User: The target is a MafI family immunity protein from Bacteroidota.

Target sequence: MNKLNDTLNRLIEISKVLGLNDIDLNSAREYVMHNEYGLSFDTLITQLYEYDIEINIEFYELLVQIGKVLNLDENSYSFMKELIRDGKTIPKTVKDELSIVITSLKK

Starting binder: IPVTPEEQAEIEAAVEEGAGGSTDQFLYVLLADIARTRILAERPDIIDEHRAGLLIGLDRLLAHKEAHVRQ

Predicted starting complex, target first:
Amino acid sequence: MNKLNDTLNRLIEISKVLGLNDIDLNSAREYVMHNEYGLSFDTLITQLYEYDIEINIEFYELLVQIGKVLNLDENSYSFMKELIRDGKTIPKTVKDELSIVITSLKK
Amino acid sequence: IPVTPEEQAEIEAAVEEGAGGSTDQFLYVLLADIARTRILAERPDIIDEHRAGLLIGLDRLLAHKEAHVRQ
Repeated sequence: MNKLNDTLNRLIEISKVLGLNDIDLNSAREYVMHNEYGLSFDTLITQLYEYDIEINIEFYELLVQIGKVLNLDENSYSFMKELIRDGKTIPKTVKDELSIVITSLKK
Repeated sequence: IPVTPEEQAEIEAAVEEGAGGSTDQFLYVLLADIARTRILAERPDIIDEHRAGLLIGLDRLLAHKEAHVRQ
């Protein structure tokens, strides 16, 4: 199991807490199980956007770091900026987990 | 906005056309995602930035389908 595998599984769990439905979460998990980390990432960002699920700036920073690992042009996920709102309704558990995951990737 | 029942029917038809009769479950997943991504990218009120991201994702999906089929 590698660092990218762990990071995407954590992104999936964050997405669950933010309110993404189980069908899309399971699709993203299936992609991770097949080592298709880019497809898992694409599924999550596409479906979070379709369901208009609020994210915060730290979530977007995590997307940027994953995008760099996957060697993606920022155009792949920059539309997600529209989901960044004031962040006051983002659960503390999500903010804490984002801090942990982002710190782990920068090491 | 989630896909409508009409859009879901289009997805299912595309999947059946591309993989009908196959026992390869992952191919069904790929084809469904390809079809859904095309449908979402073509919605009339989609913003340009979202459409660009979807089209980049579509190119990646198609590359993975090609690689998967070749195995």

All structures and binding outcomes here come from computed predictions, not measurements.

Does the binder attach to the target better after I1G+G57M?

Model: Yes, it is predicted to attach better, so this variant becomes the running best. In the binder's third helix, Gly57 only grazes the target's Asp42, whereas methionine reaches Asp42, Ile45 and Phe79. At the binder's N-terminus, Gly1 keeps a hydrogen bond to target Glu50 but loses the backbone-to-backbone one. Elsewhere, binder Arg36 engages target Gln47, and binder Leu54 leaves target Thr46. Filling space at position 57 may help, but neither mutation is tested alone.

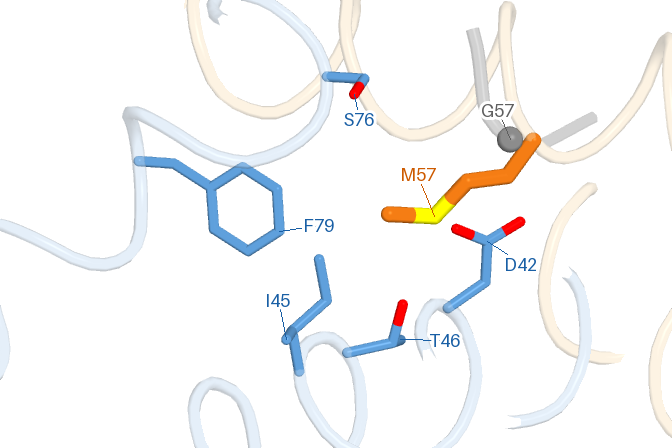
G57M near target Asp42, Ile45 and Phe79, with the old residue in gray, the new one in orange and the target's residues in blue. Only one of the repeated predictions is pictured each time, with dashes for its possible hydrogen bonds; only those that persist from model to model count as bonds in the text.

User: Is the Q25N variant a weaker or stronger partner for the target?

Model: Apparently neither, going by the prediction, so Gln25 stays. This glutamine in the binder's second helix just brushes target Glu30. The shorter asparagine hydrogen-bonds to it, but binder Leu30 loses contact with target Tyr31. The gain and the loss may cancel.

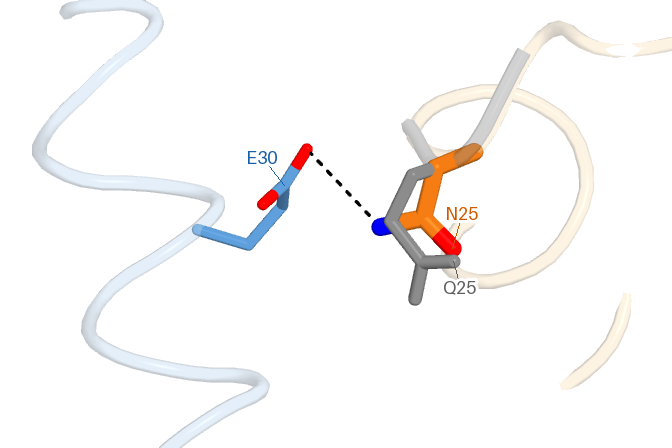
Q25N beside target Glu30.

User: Does the L40K variant bind more tightly than the running best?

Model: No, predicted binding is far weaker. Leu40, in the binder's second helix, rests against target Glu50. Lysine keeps that contact and adds a salt bridge to it, plus a hydrogen bond to target Gln47. However, binder Arg36 loses its hold on Gln47, and binder His50 its hydrogen bond to Glu50. The lysine may be competing for partners that its neighbours use better.

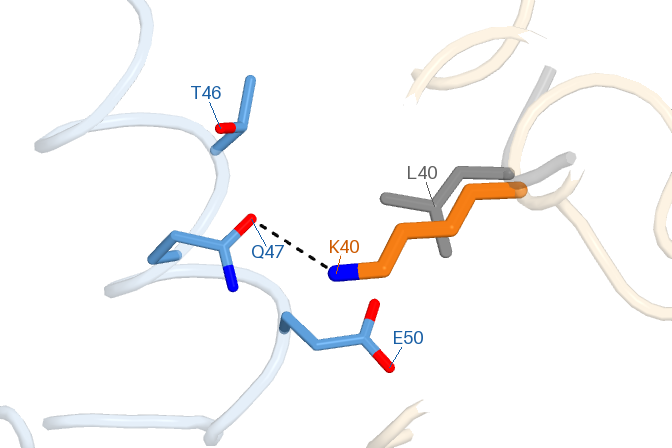
L40K with target Thr46, Gln47 and Glu50.

User: If the P2D variant were built, would it beat the running best?

Model: Probably not; it is expected to fall far short. Pro2, in the binder's opening loop, lies against target Glu50 and Tyr51. With aspartate, the binder cannot be placed reliably, so its new contacts are unknown. Plausibly, the rigid, nonpolar ring suits Tyr51, while a negative charge is unwelcome beside Glu50.

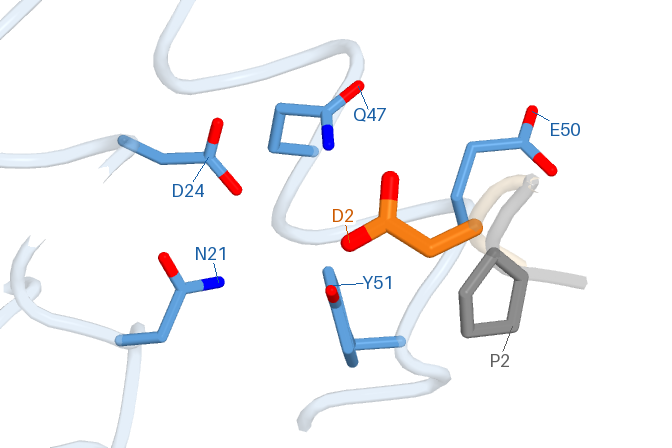
P2D laid onto the earlier design's pose, near target Glu50 and Tyr51.

User: Can you say whether L40Y makes the binder attach better?

Model: It attaches much less well in the prediction. Binder Leu40 sits against target Glu50, but with tyrosine there, no trustworthy bound arrangement emerges. The large aromatic side chain may need more room than this spot offers.

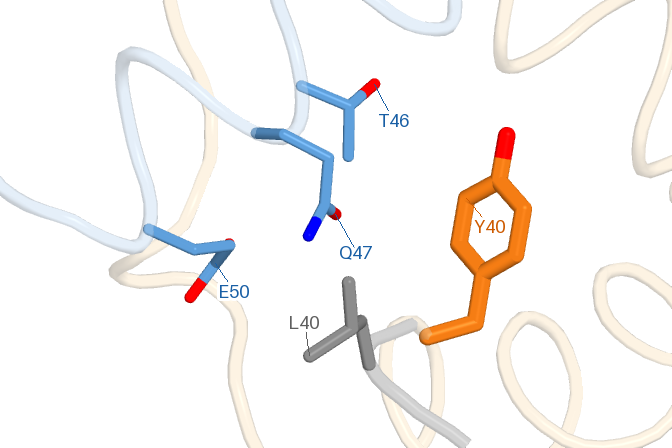
L40Y overlaid on the earlier design's pose, with target Thr46, Gln47 and Glu50.

User: Does R36L make the binder a weaker or stronger partner?

Model: Far weaker, the prediction suggests. From the binder's second helix, Arg36 forms a salt bridge with target Asp24 and lies along target Gln47, hydrogen-bonding to it. Leucine can supply neither the charge nor the hydrogen bond, and the variant has no dependable placement. Those polar links therefore look important.

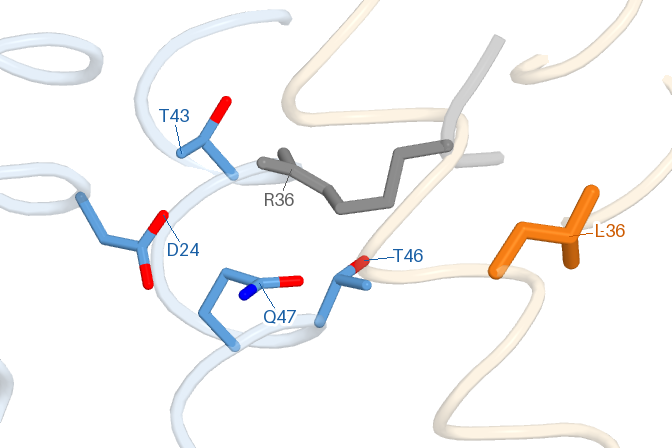
R36L laid onto the earlier design's pose, near target Asp24 and Gln47.

User: Is binding tighter with R36H+L40H than with the running best?

Model: No, modelled binding is much weaker. The complex is too uncertain to show what replaces the contacts of binder Arg36 with target Asp24 and Gln47, or of binder Leu40 with target Glu50. Histidine is shorter than arginine and mostly neutral, so it may fail to bridge to Asp24, but this variant cannot separate the two mutations.

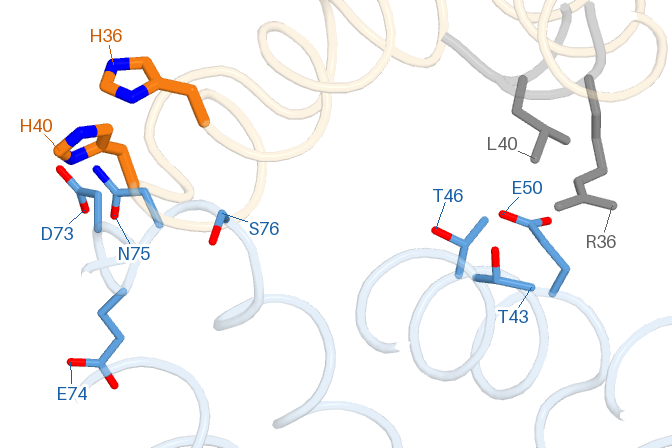
R36H+L40H overlaid on the earlier design's pose, with target residues including Thr43, Thr46 and Glu50.

User: Would an R60A variant outdo the running best?

Model: Probably not; they are predicted to be even, and Arg60 stays. From the binder's third helix, it makes a salt bridge with target Asp42 and leans on target Leu72. Alanine gives up both and only skims target Leu39. The contacts do not explain why this costs so little, though salt bridges often barely repay the cost of pulling their charges away from water.

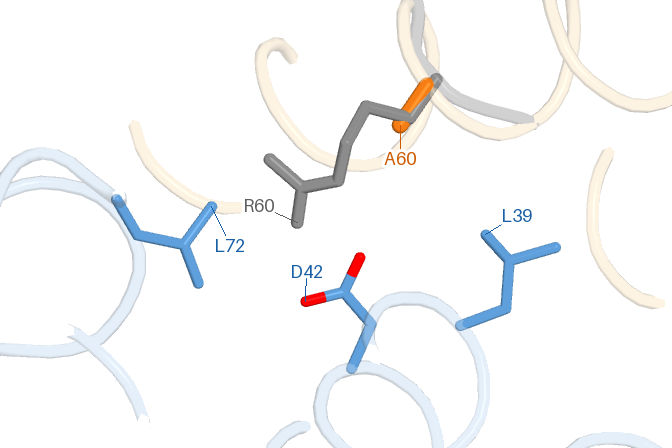
R60A with target Leu39, Asp42 and Leu72.

User: After I56A, does the binder attach better than before?

Model: Yes, computed attachment improves, and I56A joins I1G+G57M in the running best. Both isoleucine and alanine touch target Ser76 from the binder's third helix. Nearby, binder Leu54 regains target Thr46, while binder Met57 leaves target Ile45 and Phe79. Alanine is smaller and favors helices more than isoleucine does, so it may let this helix settle more comfortably.

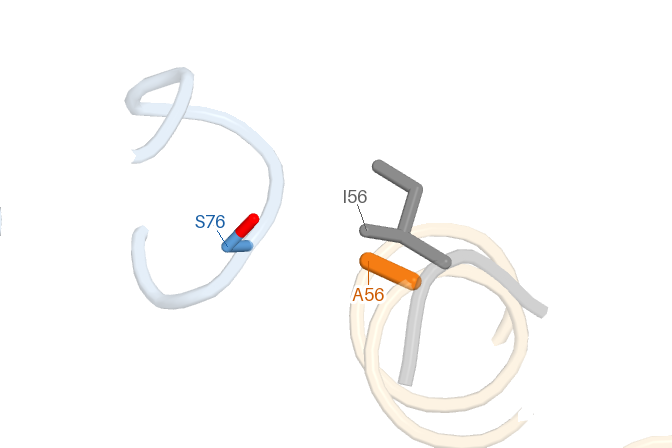
I56A beside target Ser76.

User: Is the D33Y variant a stronger partner or a weaker one?

Model: Much weaker, it appears from the prediction. Asp33, in the binder's second helix, nestles against target Tyr31 and hydrogen-bonds to it. The tyrosine variant yields no reliable complex. A bulky ring in place of a compact hydrogen-bond acceptor probably disrupts that pairing and crowds the site.

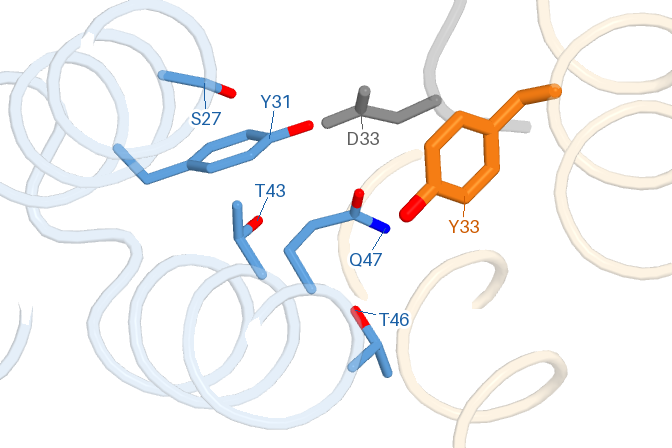
D33Y laid onto the earlier design's pose, near target Ser27, Tyr31 and Thr43.

User: Does the L30D variant hold the target more tightly than the running best?

Model: No, its hold is predicted to be far weaker. Binder Leu30, a helical turn from Asp33, also lies against target Tyr31. Where the aspartate variant would sit is unclear. It likely suffers from replacing a nonpolar contact on the aromatic ring with a charge that is costly to bury.

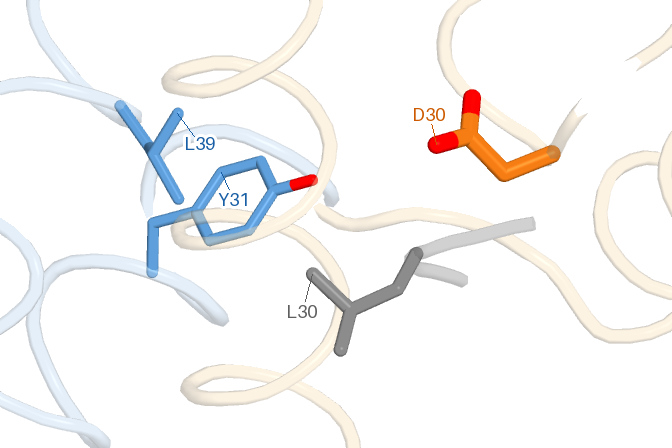
L30D overlaid on the earlier design's pose, with target Tyr31 and Leu39.

User: Assuming H50E were built, would it beat the running best?

Model: Probably not; they come out level in the prediction, so His50 stays. In the binder's third helix, it touches target Tyr49 and Phe79 and hydrogen-bonds to the target's Glu50. Glutamate keeps the aromatic contacts but trades the hydrogen bond for a nearby like charge. Binder Phe26 also leaves target Glu30, and binder Leu54 leaves target Thr46. The retained packing may matter more than these losses.

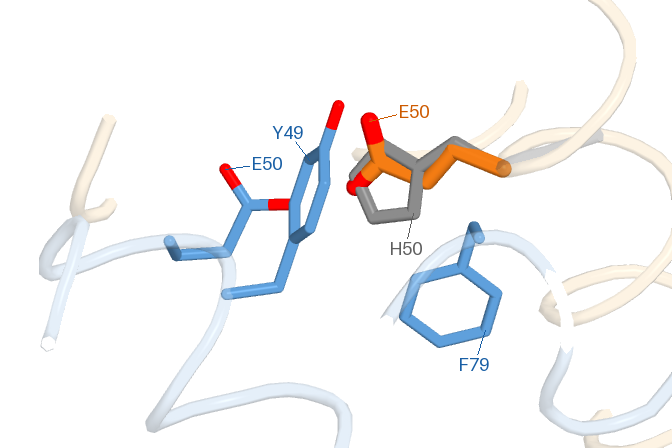
Binder H50E with target Tyr49, Glu50 and Phe79.

User: Does the binder attach better with P2A+I47R?

Model: No, it is expected to attach far less well. Binder Ala2 still touches target Tyr51, as proline does. In the loop before the binder's third helix, Ile47 hardly reaches target Tyr49 and Glu82, whereas arginine lies against Glu82 and forms a salt bridge. Yet binder Gly1 and His50 both lose their hydrogen bonds to target Glu50. Removing proline may loosen the N-terminus, but either mutation could be responsible.

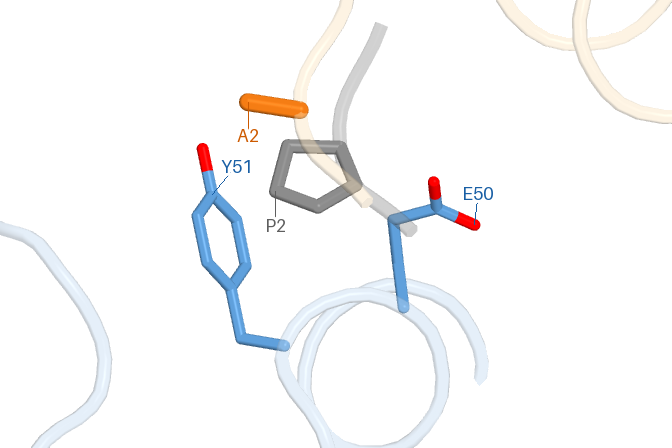
P2A with target Glu50 and Tyr51.

User: Is the V29L variant a weaker or stronger partner?

Model: Stronger, by prediction, and V29L is carried into the running best. Val29, in the binder's second helix, contacts target Tyr31, and the longer leucine reaches target Glu30 as well. Binder Met57 regains target Ile45 and Phe79, while binder Leu54 slips off target Thr46. Broader packing and leucine's greater preference for helices may both contribute.

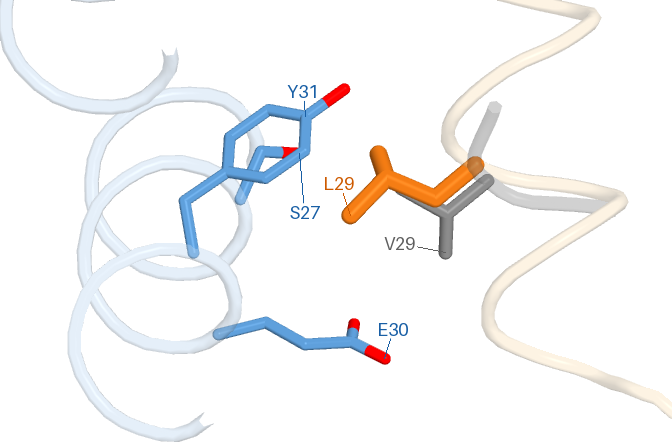
V29L with target Ser27, Glu30 and Tyr31.

User: Does the H64A variant bind more tightly than the running best?

Model: Yes, predicted binding is far tighter, making this the new running best. His64, late in the binder's third helix, hydrogen-bonds to target Glu36 and presses against it and target Leu39. Alanine scarcely reaches either. Further back along the helix, however, binder Leu54 and Met57 gain contact with target Thr46, and binder Ala56 with target Ser76, although Met57 leaves target Ile45 and Phe79. Despite its own contacts, histidine may prop the helix in a less favorable position.

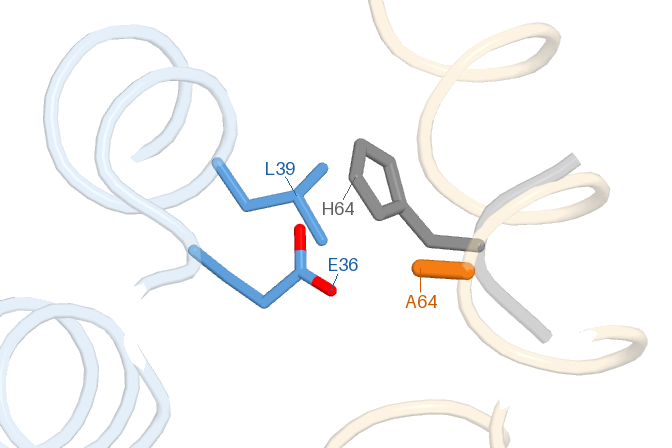
H64A with target Glu36 and Leu39.

User: Would L40H, if built, bind better than the running best?

Model: Probably not; the two are expected to be even, so Leu40 stays. Histidine preserves the contact with target Glu50 and adds a hydrogen bond to it, and binder Pro2 now touches Glu50 too, with no clear benefit. This tolerance points to R36H as the likelier problem in R36H+L40H, though the surrounding sequence has changed since that variant.

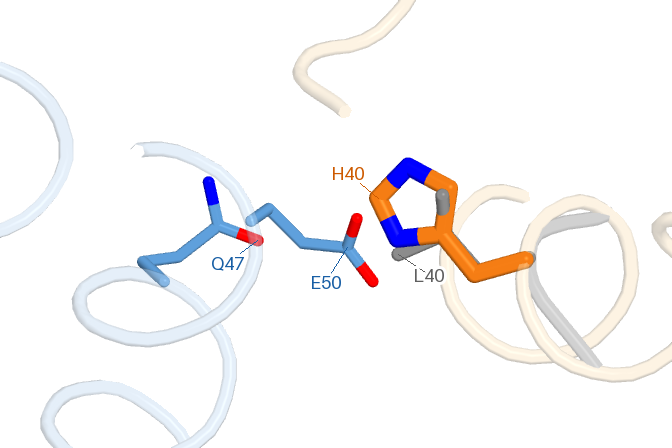
L40H with target Gln47 and Glu50.

User: Which design is best overall?

Model: The one carrying I1G+V29L+I56A+G57M+H64A. It is predicted to bind far better than the start, and its interface is modelled with confidence.

Final binder: GPVTPEEQAEIEAAVEEGAGGSTDQFLYLLLADIARTRILAERPDIIDEHRAGLLAMLDRLLAAKEAHVRQ

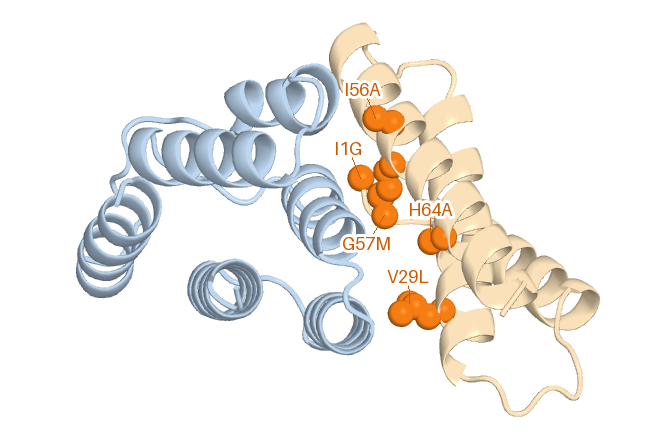
The whole final complex, with the target pale blue, the binder pale orange and the side chains that differ from the start as orange spheres.

User: What does this target want from a binder?

Model: On the binder's second helix, the predictions favor nonpolar side chains around target Tyr31, supplied by Phe26, Leu29 and Leu30, with compact Asp33 as a hydrogen-bond partner. They favor arginine at 36, reaching target Asp24 and Gln47, and a medium-sized, largely neutral residue at 40, either leucine or histidine, against target Glu50. In the binder's opening loop, Pro2 beside target Tyr51 appears worth keeping.

On the third helix, they favor small residues at 56 and 64, with Leu54 and Met57 meeting target Thr46, although methionine's benefit is seen only together with I1G. Binder position 50 accepts histidine or glutamate against target Tyr49 and Phe79, and the salt bridge from binder Arg60 looks dispensable.

The predictions disfavor aspartate at binder positions 2 and 30, tyrosine at 33 and 40, lysine at 40 and leucine at 36. An added hydrogen bond or salt bridge does not by itself improve predicted binding, especially when existing contacts with target Gln47 or Glu50 are lost in exchange.